Designing a nanobody against a TonB family protein

Target, a TonB family protein from Temperatibacter marinus: MIKNSIIALLALFLMTTVDVQASEVKQWQTKLVKQISKYQKYPRSAMNREIEGRAIVRIVFNADGSVASHEVLESTGAKVLDREIPKVVNKLKMPQLPDGKETYSLKVPFTWLLG

Starting nanobody: QVQLVESGGGLAKPGGSLRLSCVATGTEISNNGAGWYRQAPGKDRELVAEISGALNTKYADSVKGRFTISRDDAKNAVYLQMSDLKSEDTAVYYCNIETSLNPGSPDFVFEYWGQGTRVTVSS

Backbone model:
């Protein structure tokens, strides 16, 4: 009886710690999306001319969550929008990702839509 | 923790063949994009071949017709069959897997890379 209860508690603990870690990675990603939304500006000149666009940016984070580098993989096609990308990236401050890696590389969309 | 381990590199003569393997742990490669990249000394890393979760393939022009990418989801592995090897194929070959950890944000993808396997083609 006690052995079975201890085994069940260990199994439950292991399952909950894995679920918590997966949830923390999803929460980390959600924080990134929120920061991008917070810092991203729609330039008035682009808005007035109804210029829209989507870029794909590779962002490399250090283990501590600071940005190590970024690279625009796909431009929006509009310089007025592309110039906003480093302004956002340079403001990103993320917590440490709990999976223990030394660096993290992500492909991150940047989207400017009027609607 | 996601890990990718490449193997199958080595020394080959021009016209020879090698088969590279990449085994993933900590994530399933099914439904994810996977690919092979290479980096020759003094050059930037370049795409060699990629395969989508839907088995669509894309190849660099320099290897088209000579290299074949494939995947085995049951073994959680990606392969690169290299045939008619040339000296310009000499490089370190890296496996790459892209995955989204959050279905609600599928366009945000993590990139995972292996440590590389060296291929040397020389007479």

The starting design lays its CDR3 loop along a target strand running from S105 to P109, beside a helix carrying V25, W28 and V33. Positively charged target residues, including R58, K101 and K107, border the site. Numbering is sequential along each chain, and all edits are to the binder. Every structure and binding outcome here is computed, not measured.

1. Q: The first variant changes N to V at position 102 and V to I at position 109. N102 grazes the target's K26, Q29 and T30, while V109 rests against target K107 and shares a backbone hydrogen bond with it. Would this variant outcompete the starting design? A: No, it is predicted to lose. It finds no reliable placement on the target, and either edit could be responsible.

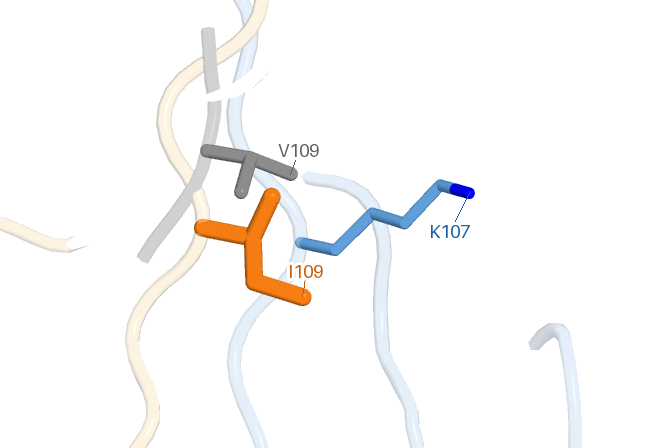
V to I at position 109 beside target K107, with the old side chain gray, the new one orange and target residues blue. The close-ups each come from a single predicted structure, whose polar contacts are dashed; the discussion ignores those that don't recur across predictions.

2. Q: How does N to V at position 102 rate alone, replacing the light touch on target K26, Q29 and T30? A: Most likely harmful to predicted binding. V102 makes no lasting contact, and binder V2 loses its hydrogen bond to target K101. In this setting, valine may sit too far from the helix to pack usefully.

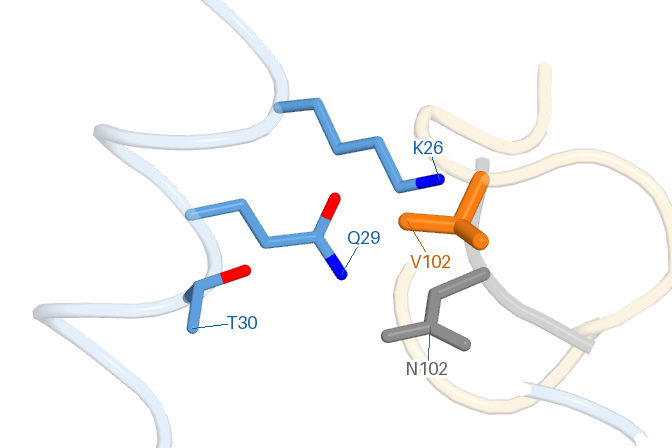
N to V at position 102, with target K26, Q29 and T30.

3. Q: Binder F108 lies against the target's V33, I36, V108 and P109. With F to I at position 108, where does the variant stand relative to the running best? A: About level in predicted binding, so the starting design stays. I108 touches target Q29 and V108, and binder V2 loses its bond to target K101. A smaller hydrophobic side chain apparently serves about as well as the ring.

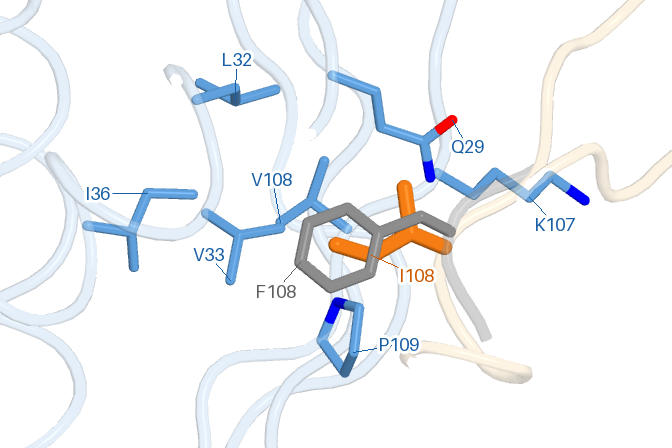
F to I at position 108, with target Q29, V33, I36, V108 and P109.

4. Q: Binder E111 forms salt bridges with target R58 and K107 and hydrogen bonds with target S105. Which direction does binding move with E to Q at position 111? A: Sharply downward, in the prediction, with no dependable bound structure. Glutamine keeps the shape but drops the charge, so it may leave a polar group in the interface without salt bridges to compensate.

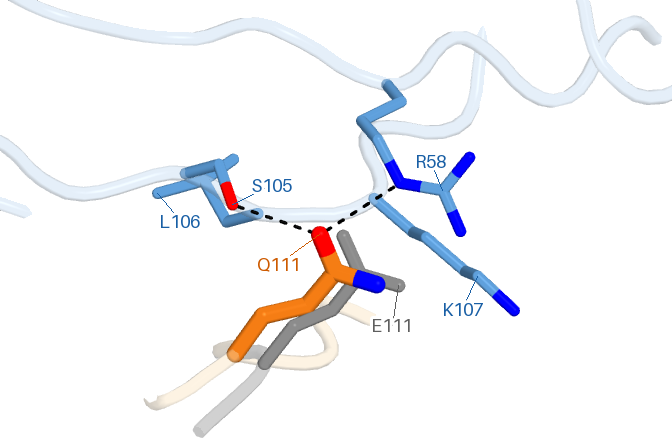
E to Q at position 111, with target R58, S105 and K107.

5. Q: Binder D107 pairs with target R54 and touches P109, and F108 covers the hydrophobic patch around target V33. Would D to S at position 107 with F to K at position 108 make a stronger or weaker candidate? A: Much weaker, the prediction suggests, and its placement is uncertain. Removing a salt bridge and putting a charge on a hydrophobic patch could both hurt.

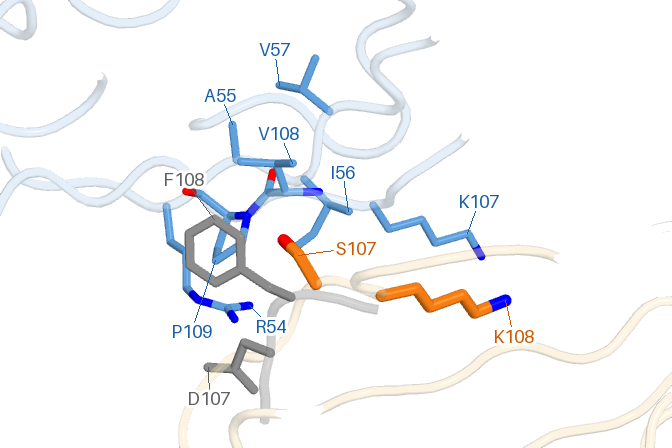
D to S at position 107 and F to K at position 108, laid onto the earlier pose near target R54, V108 and P109.

6. Q: Binder L101 leans on V25 of the target helix. Would a variant with L to W at position 101 outcompete the running best? A: No, it would plausibly lose in computed binding. The model cannot position it with confidence, perhaps because tryptophan's broad, rigid rings fit poorly where leucine sits.

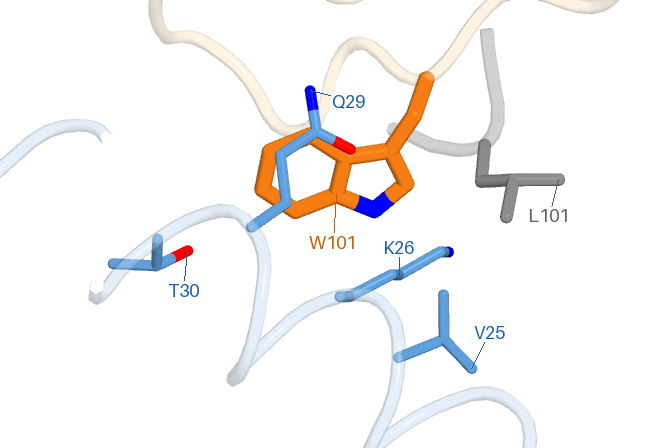
L to W at position 101, laid onto the earlier pose near target V25, K26 and Q29.

7. Q: Binder F108 covers target V33, I36, V108 and P109, and F110 lies against target W28 and L106. How would you rate F to I at position 108 together with F to E at position 110? A: Most likely beneficial to predicted binding, and this becomes the running best. I108 meets target Q29, V33 and L106. E110 packs against target Y104 and L106 and hydrogen bonds to Y104, though binder V2 loses its bond to target K101. Since I108 alone was level, the gain probably comes from E110 or the pairing. Glutamate offers both a short carbon chain for packing and a polar tip.

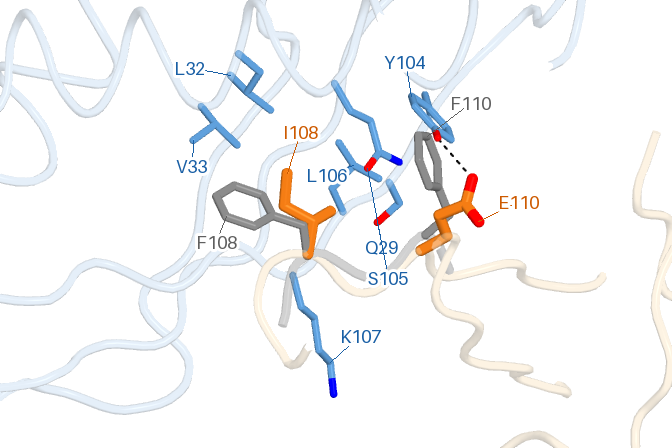
F to I at position 108 and F to E at position 110, with target Q29, V33, Y104 and L106.

8. Q: Binder I108 now contacts target Q29, V33 and L106. Where does I to P at position 108 stand against the running best? A: Behind it in predicted binding. P108 still touches target V33 and L106, and trades Q29 for V108. These contacts hardly explain the decline, but proline may constrain the backbone where it approaches the target strand.

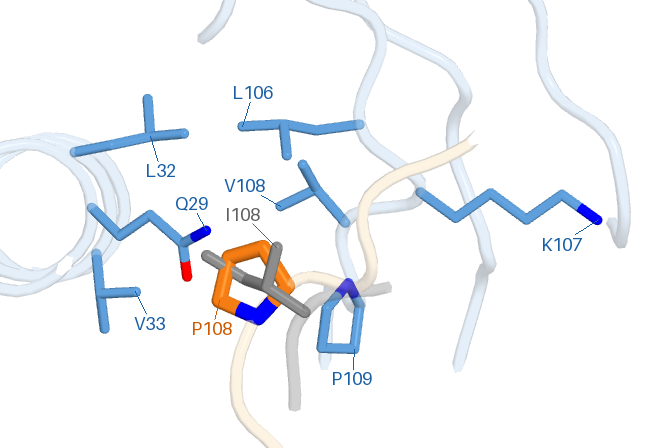
I to P at position 108, with target Q29, V33, L106 and V108.

9. Q: Binder Y112 only brushes target K101 and Y104. Which way does binding move with Y to Q at position 112? A: Upward, as modelled, and the edit is carried forward. Q112 itself merely grazes target K101. Elsewhere, binder E110 gains a salt bridge to target K101, Y37 hydrogen bonds to target R58, and N102 reaches target K26. Binder E98 stops packing against target K107, I108 leaves target V33, and E110 loses its bond to target Y104. The benefit seems indirect: removing the ring may let the binder settle differently.

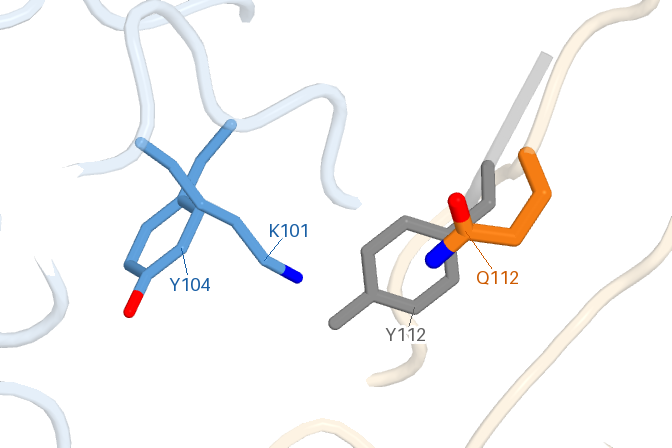
Y to Q at position 112, with target K101 and Y104.

10. Q: Binder N102 now rests on target K26, while V109 keeps its packing and backbone bond with target K107. Would N to V at position 102 with V to I at position 109 make a stronger or weaker candidate here? A: Stronger, by prediction, and both edits join the running best. V102 nestles against target V25, K26 and Q29, and I109 preserves the backbone bond. Binder L101 trades target Q29 for W28, I108 regains target V33, and E111 loses its salt bridge to target K107. This same pair lost in variant 1, so the intervening edits probably repositioned the loop to suit it. Neither edit can be credited alone.

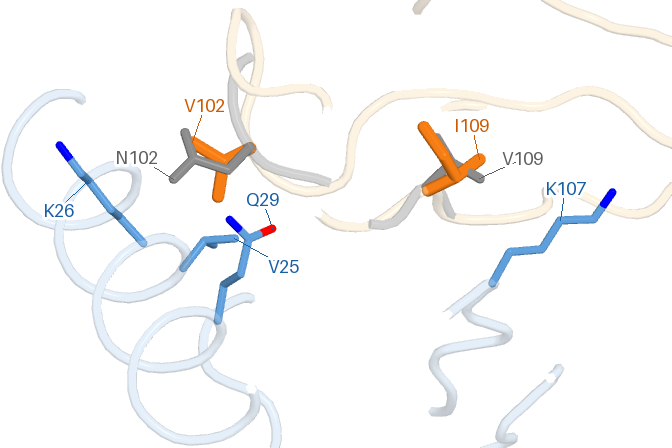
N to V at position 102 and V to I at position 109, with target V25, K26, Q29 and K107.

11. Q: Binder E111 retains its salt bridge to target R58, its hydrogen bonds to target S105 and its packing against K107. Would E to L at position 111 outcompete the running best? A: Yes, it is predicted to, and it takes over. L111 keeps the backbone bond to target S105 and lies against R58 and K107, probably along their carbon stems. The framework gains contacts too: binder Y37 and R45 with target R58, and binder L47 with target E71. Charge is therefore dispensable in this design. Leucine may offer hydrophobic packing that glutamine, tried in the starting design, could not.

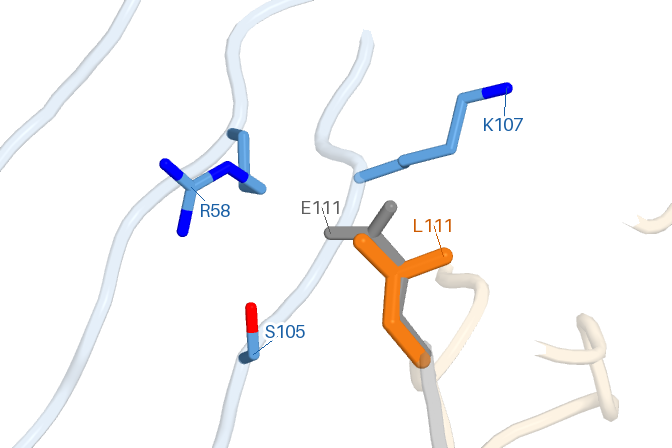
E to L at position 111, with target R58, S105 and K107.

12. Q: Binder I108 sits among target Q29, V33, L106 and V108, and L111 lies against target R58 and K107. How do I to W at position 108 and L to S at position 111 rate together? A: Very harmful, the prediction indicates, with no convincing bound arrangement. Tryptophan may crowd one spot while serine underfills the other, but their effects cannot be separated.

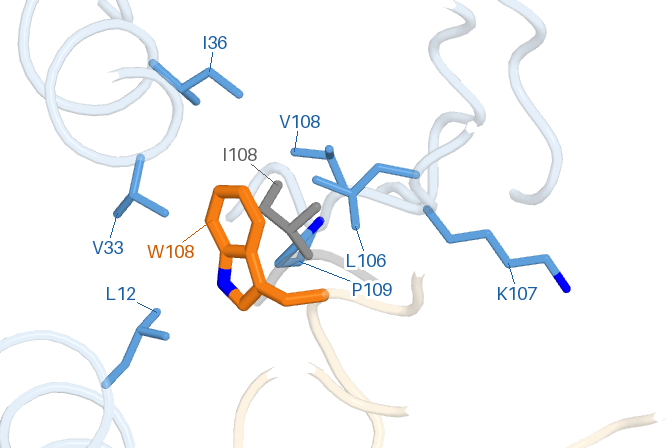
I to W at position 108, with target V33, I36, L106 and V108.

13. Q: Binder L101 now contacts target V25, W28, Y104 and L106, and I109 runs alongside target K107. Where does L to T at position 101 with I to E at position 109 stand against the running best? A: Far behind in modelled binding, and without a reliable placement. Threonine may be too short and polar for that hydrophobic cluster, and glutamate favors a strand less than isoleucine does. Either could contribute.

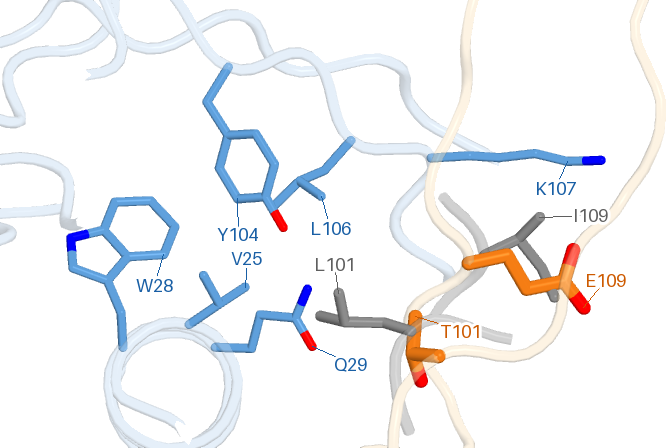
L to T at position 101 and I to E at position 109, with target V25, W28, Y104, L106 and K107.

14. Q: Which direction does binding move with I to Y at position 108, replacing isoleucine's contacts with target Q29, V33, L106 and V108? A: Steeply downward, as computed, leaving the complex poorly defined. Phenylalanine was accommodated in the starting design, so tyrosine's hydroxyl may be the problem, or the remodelled loop may leave less room for a ring.

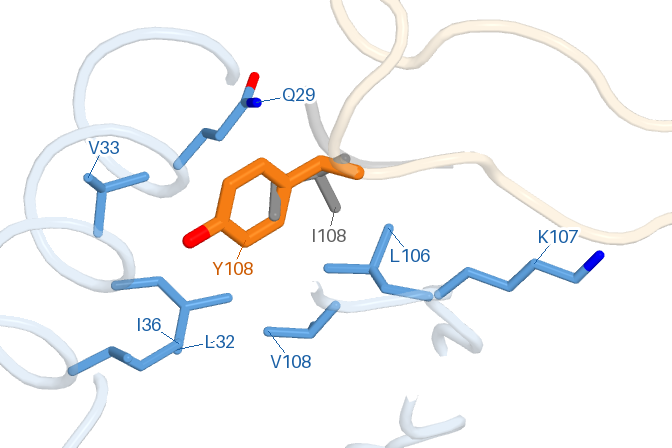
I to Y at position 108, with target Q29, V33, L106 and V108.

15. Q: Binder K58, in CDR2, bonds to the backbone of target L73 and pairs with E74, while L111 lies against target R58 and K107. Would K to H at position 58 with L to D at position 111 be stronger or weaker? A: Far weaker in predicted binding, with no settled position on the target. Histidine lacks lysine's reach and dependable charge. Aspartate, despite its positive neighbors, may be too short to pack as glutamate or leucine does. The blame could lie with either.

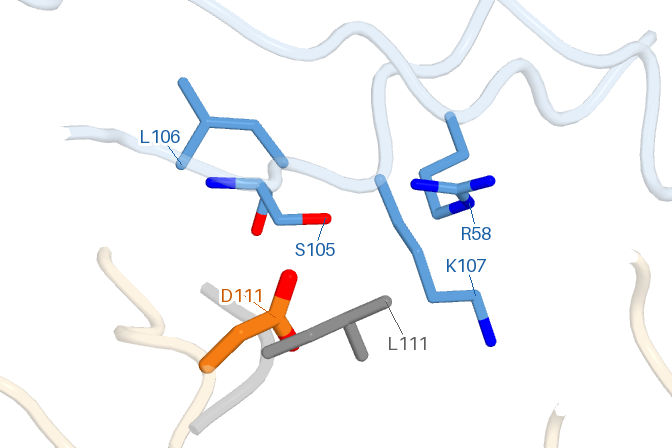
L to D at position 111, laid onto the earlier pose near target R58, S105 and K107.

16. Q: Binder V102 touches target V25, K26 and Q29, and I109 pairs its backbone with target K107. Would V to M at position 102 with I to D at position 109 outcompete the running best? A: No, it is expected to lose heavily, and its binding mode is unresolved. Methionine may be too long for this spot, or aspartate, a poor strand former, may unsettle the backbone pairing.

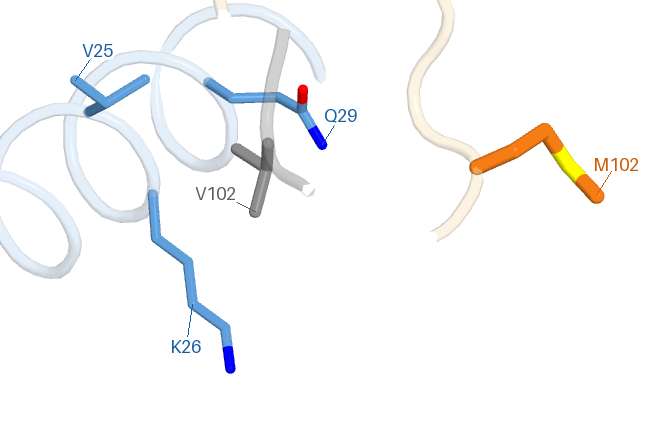
V to M at position 102, laid onto the earlier pose near target V25, K26 and Q29.

17. Q: Binder L101 fits among target V25, W28, Y104 and L106, and I109 holds the backbone bond to target K107. How would you rate L to Y at position 101 with I to P at position 109? A: Severely harmful to predicted binding, with no trustworthy complex emerging. Proline lacks the backbone NH used in strand pairing, and tyrosine may fit poorly, as tryptophan seemed to. Neither is tested alone.

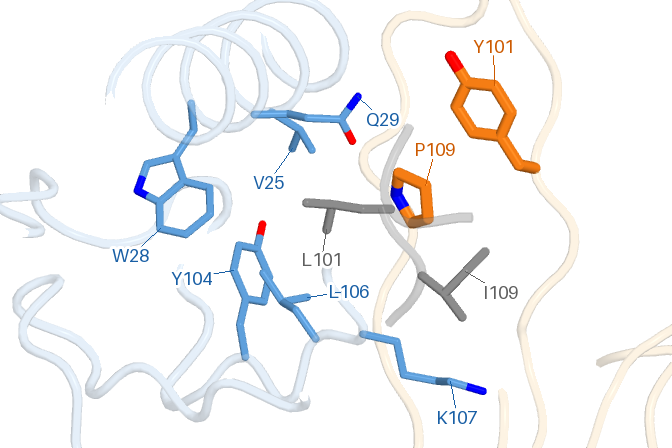
L to Y at position 101 and I to P at position 109, with target V25, W28, Y104, L106 and K107.

The overall best is variant 11, which carries V102, I108, I109, E110, L111 and Q112. Its interface is modelled with confidence, and it is predicted to bind far better than the start.

Final nanobody: QVQLVESGGGLAKPGGSLRLSCVATGTEISNNGAGWYRQAPGKDRELVAEISGALNTKYADSVKGRFTISRDDAKNAVYLQMSDLKSEDTAVYYCNIETSLVPGSPDIIELQWGQGTRVTVSS

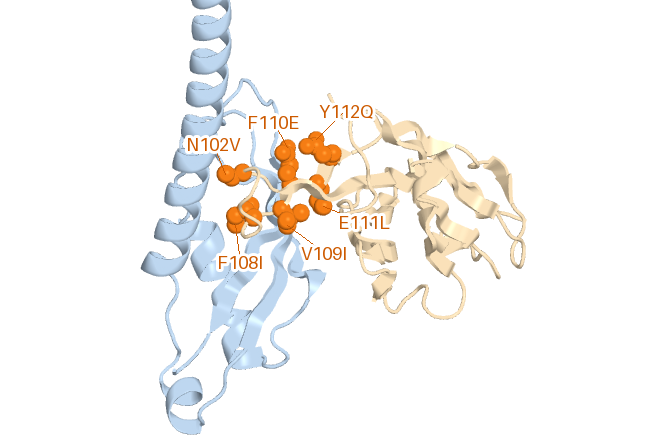
The final complex, with the target pale blue, the binder pale orange and side chains that differ from the start as orange spheres.

For this target, the predictions favor a CDR3 that pairs with the exposed strand, binder I109 with target K107 and binder L111 with target S105, while medium-sized hydrophobic side chains pack around it. Binder L101 fits among target V25, W28, Y104 and L106, V102 rests on the helix once the loop suits it, and I108 covers target V33, L106 and V108.

Charges are favored where they have partners: binder E110 with target K101, E50 and E98 with target K107, and K58 with target E74. Glutamine is preferred to tyrosine at binder position 112, and framework Y37, R45 and L47 extend the interface to target R58, E71 and L73.

The predictions disfavor tryptophan at binder position 101, proline or tyrosine at 108, and glutamine at 111. With less certainty, since they come only in paired edits, they also discourage tyrosine or threonine at 101, methionine at 102, lysine or tryptophan at 108, acids or proline at 109, and short polar residues at 111. A nearby positive charge on the target is not reason enough to add an acid, and an edit that loses in one setting can deserve another try once its neighbors change.